Nanobody variants against a type III secretion system apparatus protein

The target is the type III secretion system apparatus protein from Candidatus Hamiltonella defensa.

Target sequence, possibly one domain of the protein: MDINLVVTRNLQLFVRLAQLPCESIESCMEWRIGQRVVFLEVRQQRVLLTTGRLQEYANNTQLFDLQKRWRLERFQGIPQRIYLLNAGVMVSCCFDFSSRAELWYQIYLQQYVLLRSLPGTWS
Starting nanobody, numbered sequentially along the chain: QVQLVESGGGLVQAGGSLRLSCAASGFTDEISSLRWYRQAPGKEREWVAAISVLFRREYYADSVKGRFTISRDNAKNTVYLQMNSLKPEDTAVYYCNVKVYSSGSVTTSYWGQGTQVTVSA

Computed backbone of the complex, before any changes:
Amino acid sequence: MDINLVVTRNLQLFVRLAQLPCESIESCMEWRIGQRVVFLEVRQQRVLLTTGRLQEYANNTQLFDLQKRWRLERFQGIPQRIYLLNAGVMVSCCFDFSSRAELWYQIYLQQYVLLRSLPGTWS
Amino acid sequence: QVQLVESGGGLVQAGGSLRLSCAASGFTDEISSLRWYRQAPGKEREWVAAISVLFRREYYADSVKGRFTISRDNAKNTVYLQMNSLKPEDTAVYYCNVKVYSSGSVTTSYWGQGTQVTVSA
């Protein structure tokens, strides 16, 4: 419930940088931008950032394609978990509370670049 | 016409239980999450629990984890809050909230009128 004040300020900065509409900071926040989703979760003293590409028939080929393409150095050494949900393909990572919103934003941009590499229409 | 109809509030002894319900209807946009908030007298409204539809996962504020359970009737867009081991500090007006995806990047919130929960010592 009670999000650390420092983490709250970083979340506020992140949503500003990412241009995500936000009335108030909460421990789980979700946005949809066309076929892109963004999910932020503060849990167990960590910040989880997930970007996803919504698509009707996500499949293992797309998952494997992304897993072959991602590189740790493009994500500043922060491991990415790539997985399927019923609604699409997701790229997720975890930050500790010592990290800053500028890092979260750079990783957010790289998650988007990775998802954009899949073929097909994207908005 | 969007409608949120809450029920189940009341007065209960500490250690007791209540189950709140919120029937949600009239939505034309895709629902992103179903949530409960509460507001105690003189305090700001605080989040209590949520279900994310996309992630099919329940989330809880630390103050209620292990005591409260949020659940959903998949057929009816009805959300429940089972509140066990109630404490006087749980006394508040409890609000149902439904967030929907709207055009662009904006989610729109709909709120119920609230139901009073009072936990006596």
């Amino acid at each position: 419930m009670d999000i650390n004040l420092v983490v709250t300020r970083n979340l506020q900065l992140f949503v500003r940088l990412a241009q995500l509409p936000c009335e108030s900071i909460e421990s789980c926040m979700e946005w949809r931008i066309g076929q892109r989703v963004v999910f932020l979760e503060v849990r167990q003293q960590r910040v989880l950032l997930t970007t996803g590409r919504l698509q009707e028939y996500a499949n293992n080929t797309q998952l494997f394609d992304l897993q072959k393409r991602w590189r740790l150095e493009r994500f500043q050494g922060i491991p990415q978990r790539i997985y399927l949900l019923n609604a699409g393909v997701m790229v997720s990572c975890c930050f500790d509370f010592s990290s800053r919103a500028e890092l979260w934003y750079q990783i957010y941009l790289q998650q988007y670049v990775l998802l954009r590499s899949l073929p097909g229409t994207w908005s | 016409q969007v409608q949120l109809v809450e029920s189940g509030g009341g007065l209960v002894q500490a250690g007791g239980s209540l189950r709140l319900s919120c029937a949600a209807s009239g939505f034309t946009d895709e629902i992103s999450s179903l949530r409960w908030y509460r507001q105690a007298p003189g305090k700001e409204r605080e989040w209590v629990a949520a279900i994310s539809v996309l992630f099919r996962r329940e989330y809880y504020a630390d103050s209620v984890k292990g005591r409260f359970t949020i659940s959903r009737d998949n057929a009816k867009n009805t959300v429940y809050l089972q509140m066990n081991s109630l404490k006087p500090e749980d006394t508040a007006v409890y609000y149902c909230n439904v967030k929907v995806y709207s055009s662009g990047s904006v989610t729109t919130s709909y709120w119920g009128q609230g139901t009073q929960v009072t936990v006596s010592a």

Every structure and binding effect described here was computed, and none was measured in a laboratory.

The first variant carried a single substitution, S52L, in CDR2 of the starting design. S52 had hydrogen-bonded to target E30. In the S52L variant, recognition of the target was predicted to be better, and L52 was carried forward into the new incumbent. L52 lay against target C28 and F39, while binder S32, S33 and R35 all made polar contacts with target E30 and Y101 gave up its own. Leucine probably suits this spot because its larger, apolar side chain can cover F39.

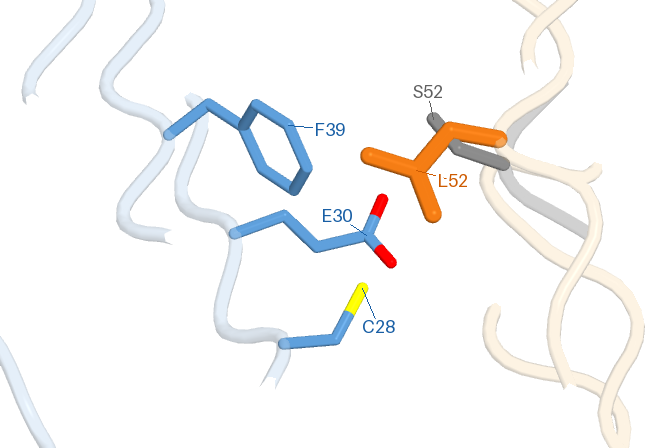
Close-up of S52L, with the old side chain in gray, the new one in orange and target residues C28, E30 and F39 in blue. Dashes in these pictures mark polar contacts in a single prediction; the text follows the consensus of the predictions, so the two can differ.

R35H/F55M/Y59I came next. In CDR1, R35 formed salt bridges with target E26 and E30 and hydrogen-bonded to the backbone of C28. In CDR2, F55 covered F39, T50, L85 and M90, and Y59 sat near C28 and E41. The three substitutions together were predicted to weaken binding to the target, so the incumbent stayed. H35 kept only a loose contact with C28, M55 reached F39, T50 and Y83, and I59 met C28 and R43. Losing arginine's firm positive charge beside two acidic residues is a plausible cause, though the trio cannot be separated.

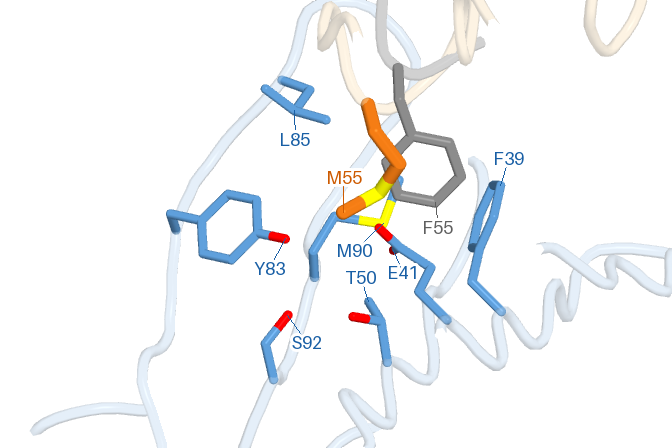
Close-up of F55M, with target residues F39, E41, T50, Y83, L85, M90 and S92.

E58T was tested alone. E58, also in CDR2, had no steady contact with the target. The model suggested that E58T left affinity for the target lower than before, and the incumbent was kept. T58 made no steady contact either, so the contacts do not explain the drop.

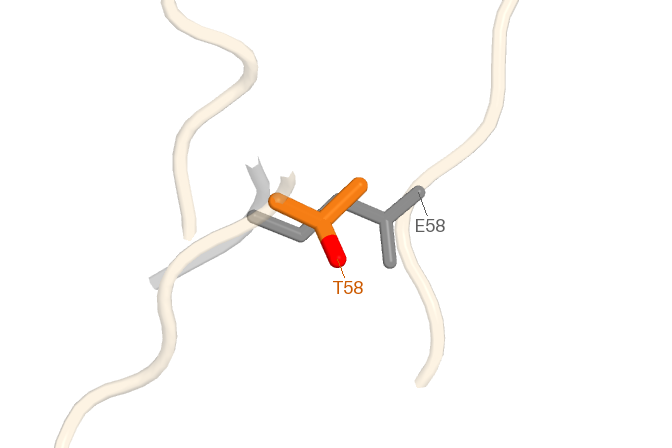
Close-up of E58T, where no target residue is close enough to be drawn.

The S32Q/Y101F/G104W variant changed CDR1 once and CDR3 twice. S32 hydrogen-bonded to target E30, Y101 lay against target R32, and G104 was loosely placed near R32, I33 and G34. This variant was predicted to bind the target less tightly than the incumbent, which remained in place. Q32 touched E30 without the hydrogen bond, F101 still covered R32, and W104 found no steady partner. The missing hydrogen bond may have contributed, but the substitutions were not tested apart.

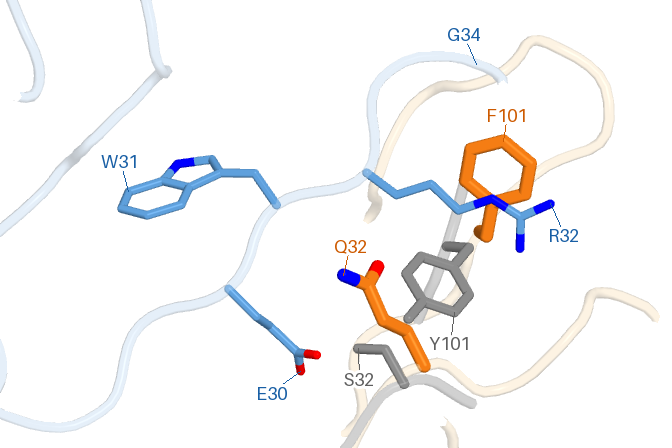
Close-up of Y101F and S32Q, with target residues E30, W31, R32 and G34.

D29F/E30S/S105R followed. Binder D29 had no steady contact, binder E30 formed a salt bridge with target R32, and S105 in CDR3 sat loosely near the same arginine. Upon these substitutions, the complex with the target was predicted to form far less readily, and none was kept. S30 and F29 made no steady contact, and R105 stayed near R32. Binder S32 and R35 also lost their polar contacts with target E30. Removing a negative charge and adding a positive one near R32 probably made the electrostatics less favorable.

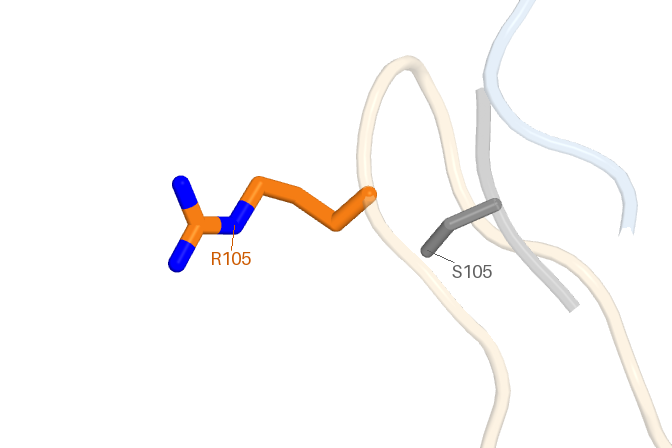
Close-up of S105R, with the old binder laid onto the new pose and no target residue close enough to be drawn.

Y59K/K99R/G104K placed a new or altered basic residue at three positions. Y59 sat near target C28 and E41, K99 in CDR3 was close to E30, and G104 was near R32, I33 and G34. The modeled complex suggested that the trio, versus the incumbent, loosened binding to the target, so the incumbent stood. K59 did gain a salt bridge with E41 and contacts with C28 and F39, but it also came close to R43. R99 remained near E30, and K104 had no steady contact. Repulsion between K59 and R43 may have offset the new salt bridge.

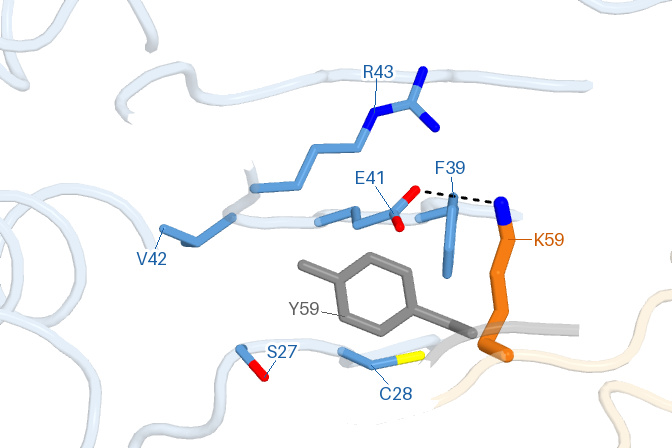
Close-up of Y59K, with target residues S27, C28, F39, E41, V42 and R43.

In S32Y/R35F/R57T, the residues replaced were S32, hydrogen-bonded to target E30; R35, paired with E26 and E30 and bonded to the backbone of C28; and R57 in CDR2, which had no steady contact. In this variant, recognition of the target was predicted to be far poorer, and the incumbent was retained. The model gave no reliable binding pose, so there are no new contacts to interpret. Phenylalanine cannot replace arginine's charge pairing, which makes R35F a likely contributor, though not a proven one.

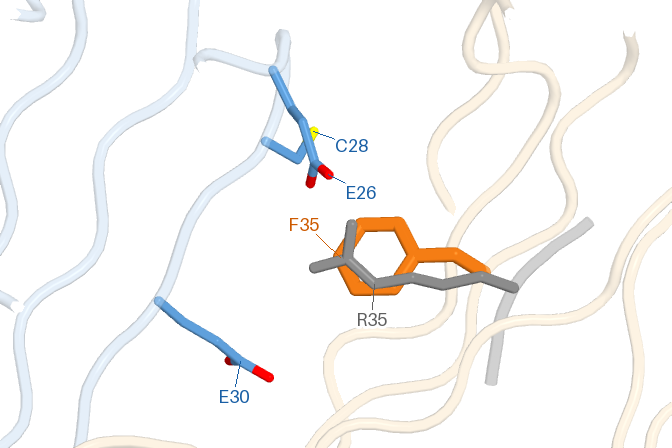
Close-up of R35F, with target residues E26, C28 and E30.

A50I was a single substitution in CDR2, where A50 lay loosely near target C28. It was predicted to weaken binding to the target greatly, and A50 was kept. I50 did settle against C28, but binder W47 lost its contact with that cysteine and Y37 its packing against E26. The extra bulk probably disturbed these neighbors.

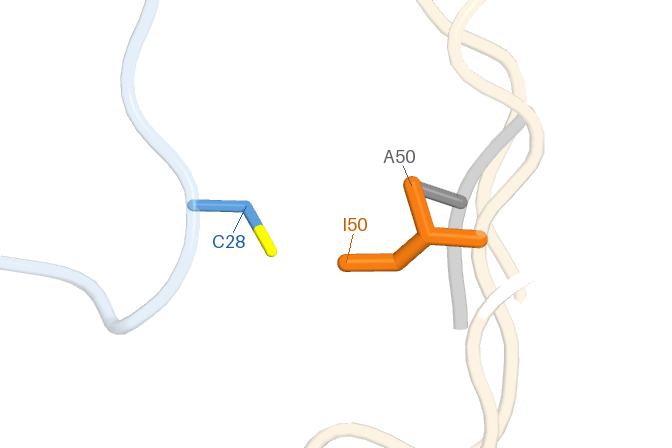
Close-up of A50I, with target residue C28.

S32Y/S105E/V106I returned to position 32 and added two CDR3 substitutions. S32 hydrogen-bonded to target E30, S105 was near R32, and V106 had no steady contact. The model suggested that the three left affinity for the target about where it was, and the incumbent was not replaced. Y32 lay against E30, E105 rested on G34, and I106 still made no steady contact. Tyrosine's larger contact surface may have compensated for the lost hydrogen bond.

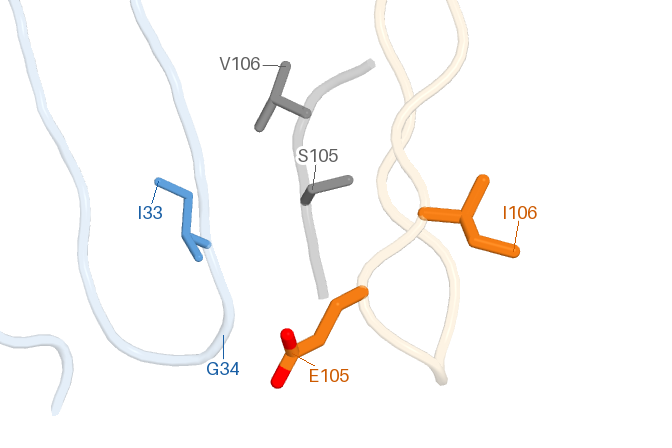
Close-up of S105E and V106I, with the old binder laid onto the new pose and target residues I33 and G34.

F55L/Y101W/G104S combined one CDR2 and two CDR3 substitutions. F55 covered target F39, T50, L85 and M90, Y101 lay against R32, and G104 was near R32, I33 and G34. This variant was predicted to bind the target more tightly than the incumbent, and all three substitutions were carried forward. L55 now touched only F39, whereas W101 spread over E30, W31, R32 and F39; S104 had no steady contact. The salt bridge between binder E30 and target R32 was lost. Tryptophan's broad aromatic surface is the likeliest source of the gain, but no variant isolated it.

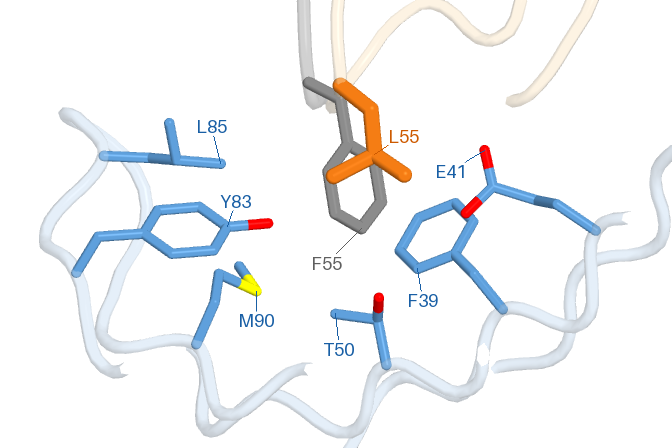
Close-up of F55L, with target residues F39, E41, T50, Y83, L85 and M90.

S33T/E58T/S105P was built on this new incumbent. S33 in CDR1 hydrogen-bonded to target E30, E58 was now loosely near R43, and S105 lay against I33. Upon these substitutions, the complex was predicted to form less readily, and the incumbent stayed. T33 kept its hydrogen bond, the backbone of T58 gained one to R43, and P105 moved to P21. Nothing in these contacts accounts for the loss.

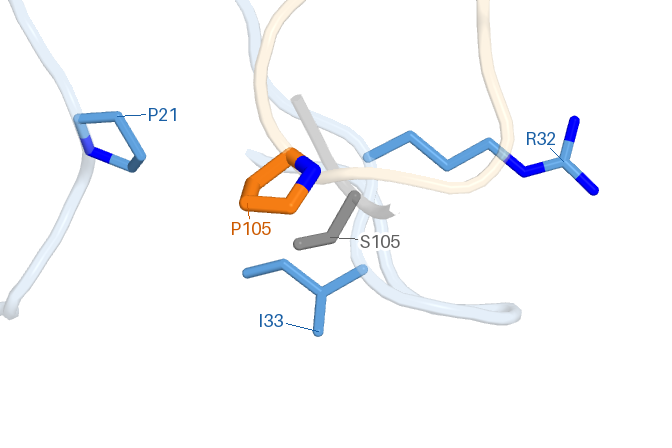
Close-up of S105P, with target residues P21, R32 and I33.

S33T/L55D/Y59T changed S33, still hydrogen-bonded to target E30; L55, resting on F39; and Y59, which lay against C28, E41 and R43 and hydrogen-bonded to E41. The modeled complex suggested that the trio, versus the incumbent, loosened binding to the target severely, and none was adopted. No reliable pose emerged. A charged aspartate facing F39 is a poor chemical match and may have contributed, as may the loss of Y59's aromatic ring.

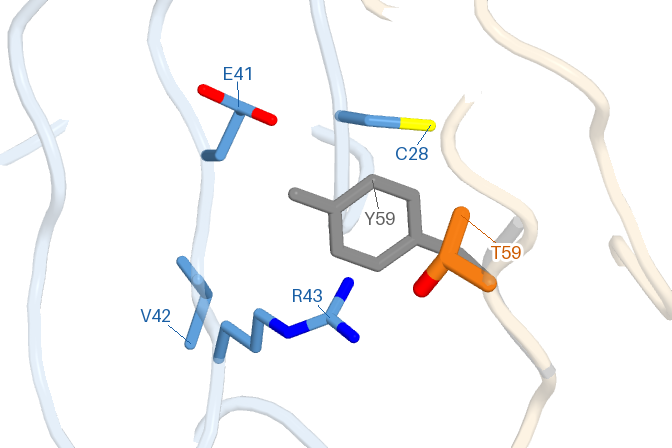
Close-up of Y59T, with the variant laid onto the earlier design's pose and target residues C28, E41, V42 and R43.

S33N/W101D/V106Y replaced S33, hydrogen-bonded to target E30; W101, spread over E30, W31, R32 and F39; and V106, which lay against P21. In this variant, recognition of the target was predicted to be far poorer, and the incumbent held. N33 lost the hydrogen bond, D101 touched only R32, and Y106 kept just a loose contact with P21. Binder R35 also lost its salt bridge with target E30. Aspartate, small and charged, could not reproduce tryptophan's aromatic coverage, which probably mattered.

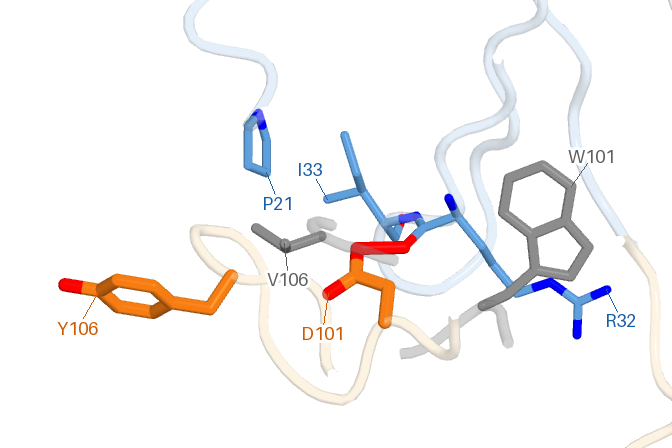
Close-up of W101D and V106Y, with the old binder laid onto the new pose and target residues P21, R32 and I33.

S33T/V106I/T107S was a set of modest changes in size. S33 hydrogen-bonded to target E30, V106 lay against P21, and T107 in CDR3 was near E30. The three were predicted to weaken binding to the target, and the incumbent was kept. T33 and I106 preserved their contacts, while S107 had no steady one. Elsewhere, binder R35 lost its salt bridge with E30 and Y37 its hydrogen bond to E26, although K99 gained a salt bridge with E30. Weaker polar pairing with the acidic residues may explain part of the drop.

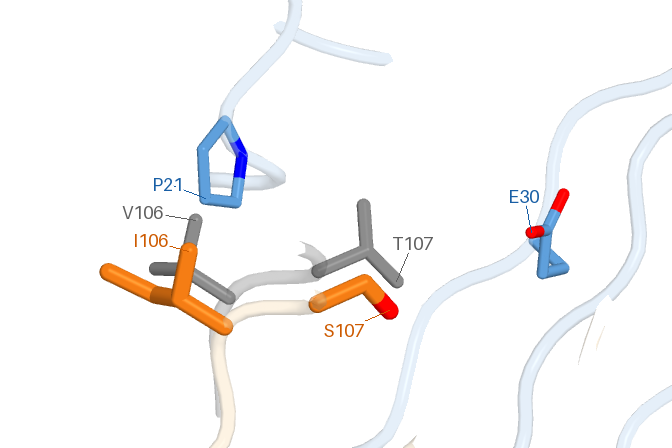
Close-up of V106I and T107S, with target residues P21 and E30.

E58T/K99R/S105P brought back two earlier substitutions with a different companion. E58 was near target R43, K99 formed a salt bridge with E26, and S105 lay against I33. The model suggested that the trio left affinity for the target higher than before, and all three were carried forward. The backbone of T58 hydrogen-bonded to R43, R99 kept the salt bridge with E26, and P105 formed a backbone-to-backbone hydrogen bond with R32. Since E58T/S105P had fared worse alongside S33T, the difference presumably lies in leaving S33 alone, in K99R, or in both.

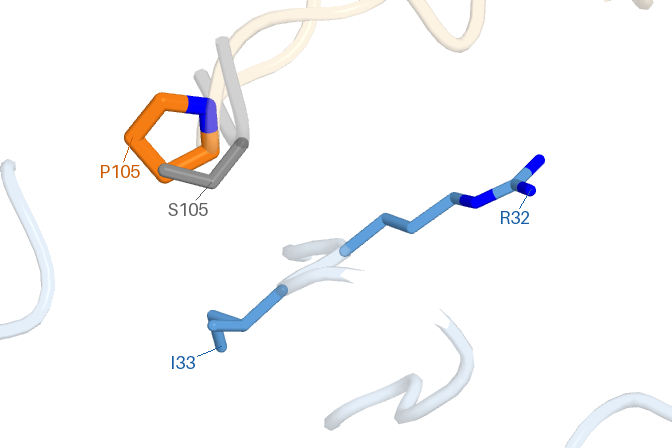
Close-up of S105P, with target residues R32 and I33.

In S33T/L55Y/S104G, the replaced residues were S33, hydrogen-bonded to target E30; L55, resting on F39; and S104, loosely near R32. This variant was predicted to bind the target far less tightly than the incumbent, which remained. T33 kept its hydrogen bond and G104 its position. Y55 touched F39, T50, Y83 and L85 and hydrogen-bonded to T50 and Y83, yet W101 lost its contact with F39. The bulkier tyrosine may have cost more around F39 than its own contacts returned.

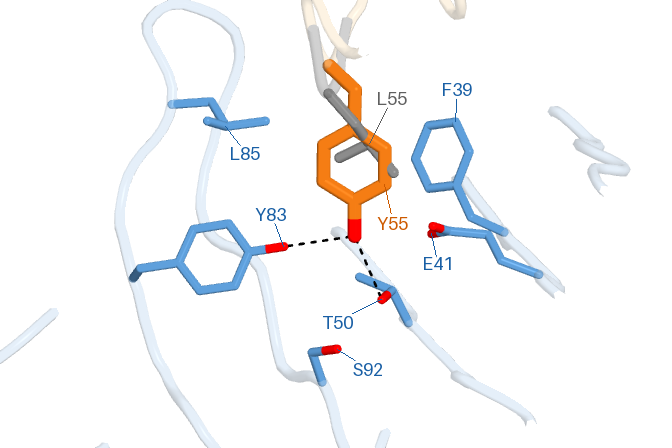
Close-up of L55Y, with target residues F39, E41, T50, Y83, L85 and S92.

S33N/Y59H/R99K altered three contact residues: S33, hydrogen-bonded to target E30; Y59, against C28, E41 and R43 with a hydrogen bond to E41; and R99, salt-bridged to E26. Upon these substitutions, the complex was predicted to form about as readily, and the incumbent was left unchanged. N33, H59 and K99 all preserved those interactions, though binder R35 lost its salt bridge with E30. Similar polarity and charge probably explain the tolerance.

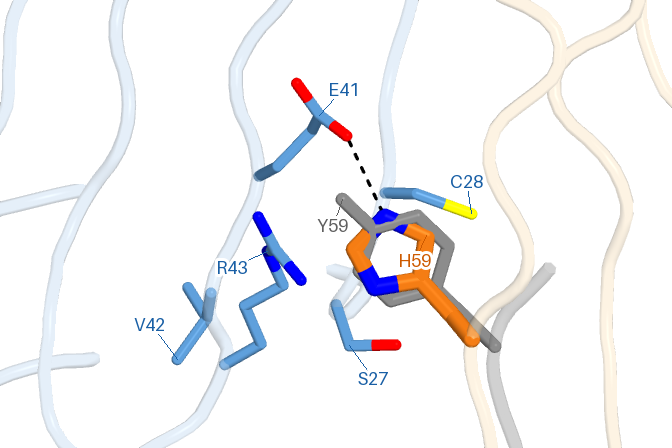
Close-up of Y59H, with target residues S27, C28, E41, V42 and R43.

V53N was a lone substitution in CDR2, where V53 had no steady target contact. The modeled complex suggested that V53N, versus the incumbent, loosened binding to the target, and V53 was retained. N53 made no steady contact itself, but binder S32 no longer lay against target E30, nor L52 against F39. An indirect effect is possible; the contacts do not show how it arose.

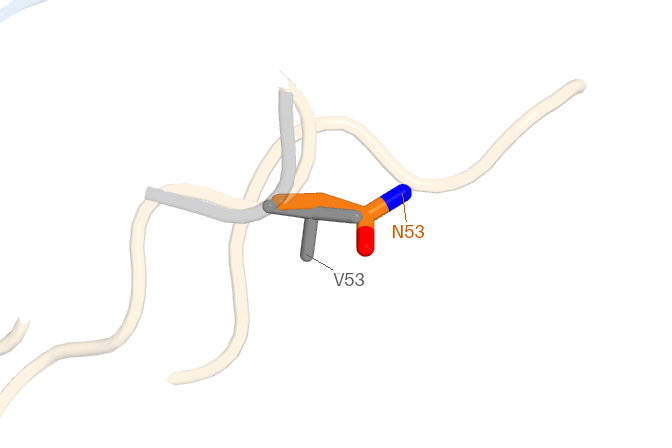
Close-up of V53N, where no target residue is close enough to be drawn.

The best design overall was therefore the E58T/K99R/S105P variant, which also carries S52L, F55L, Y101W and G104S. It was predicted to bind far better than the starting nanobody.

Final nanobody sequence: QVQLVESGGGLVQAGGSLRLSCAASGFTDEISSLRWYRQAPGKEREWVAAILVLLRRTYYADSVKGRFTISRDNAKNTVYLQMNSLKPEDTAVYYCNVRVWSSSPVTTSYWGQGTQVTVSA

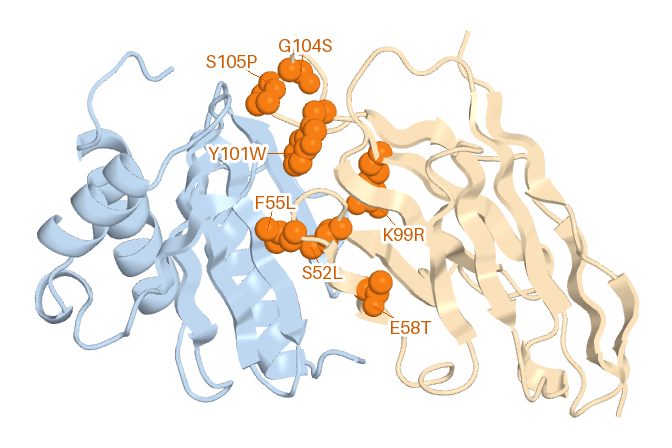
The whole final complex, with the target in pale blue, the binder in pale orange and the side chains that differ from the start as orange spheres.

The predictions favor a binder that answers two features of this target: an acidic patch at E26 and E30, and an apolar surface centered on F39. For the acidic patch, they favor arginine at 35, a basic residue at 99, where lysine and arginine both keep the salt bridge with E26, and a small polar residue at 33. S33T appeared only in variants that fared worse, though always with other changes, and usually kept its hydrogen bond.

For the apolar surface, they favor leucine at 52, 54 and 55 and a broad aromatic at 101. Only S52L was isolated. At 55, both aspartate and tyrosine came in groups that lost heavily, so neither charge nor extra bulk looks attractive there. At 59, a side chain that can both cover C28 and hydrogen-bond to E41 looks suitable: tyrosine served well, and histidine was tolerated. Position 50 should stay small, and V53 is best left alone even without a direct contact.

Near target R32, adding positive charge at 105 looks risky, while proline there was favored only in some company. The same caution applies to E58T, which lost alone but was part of the best design.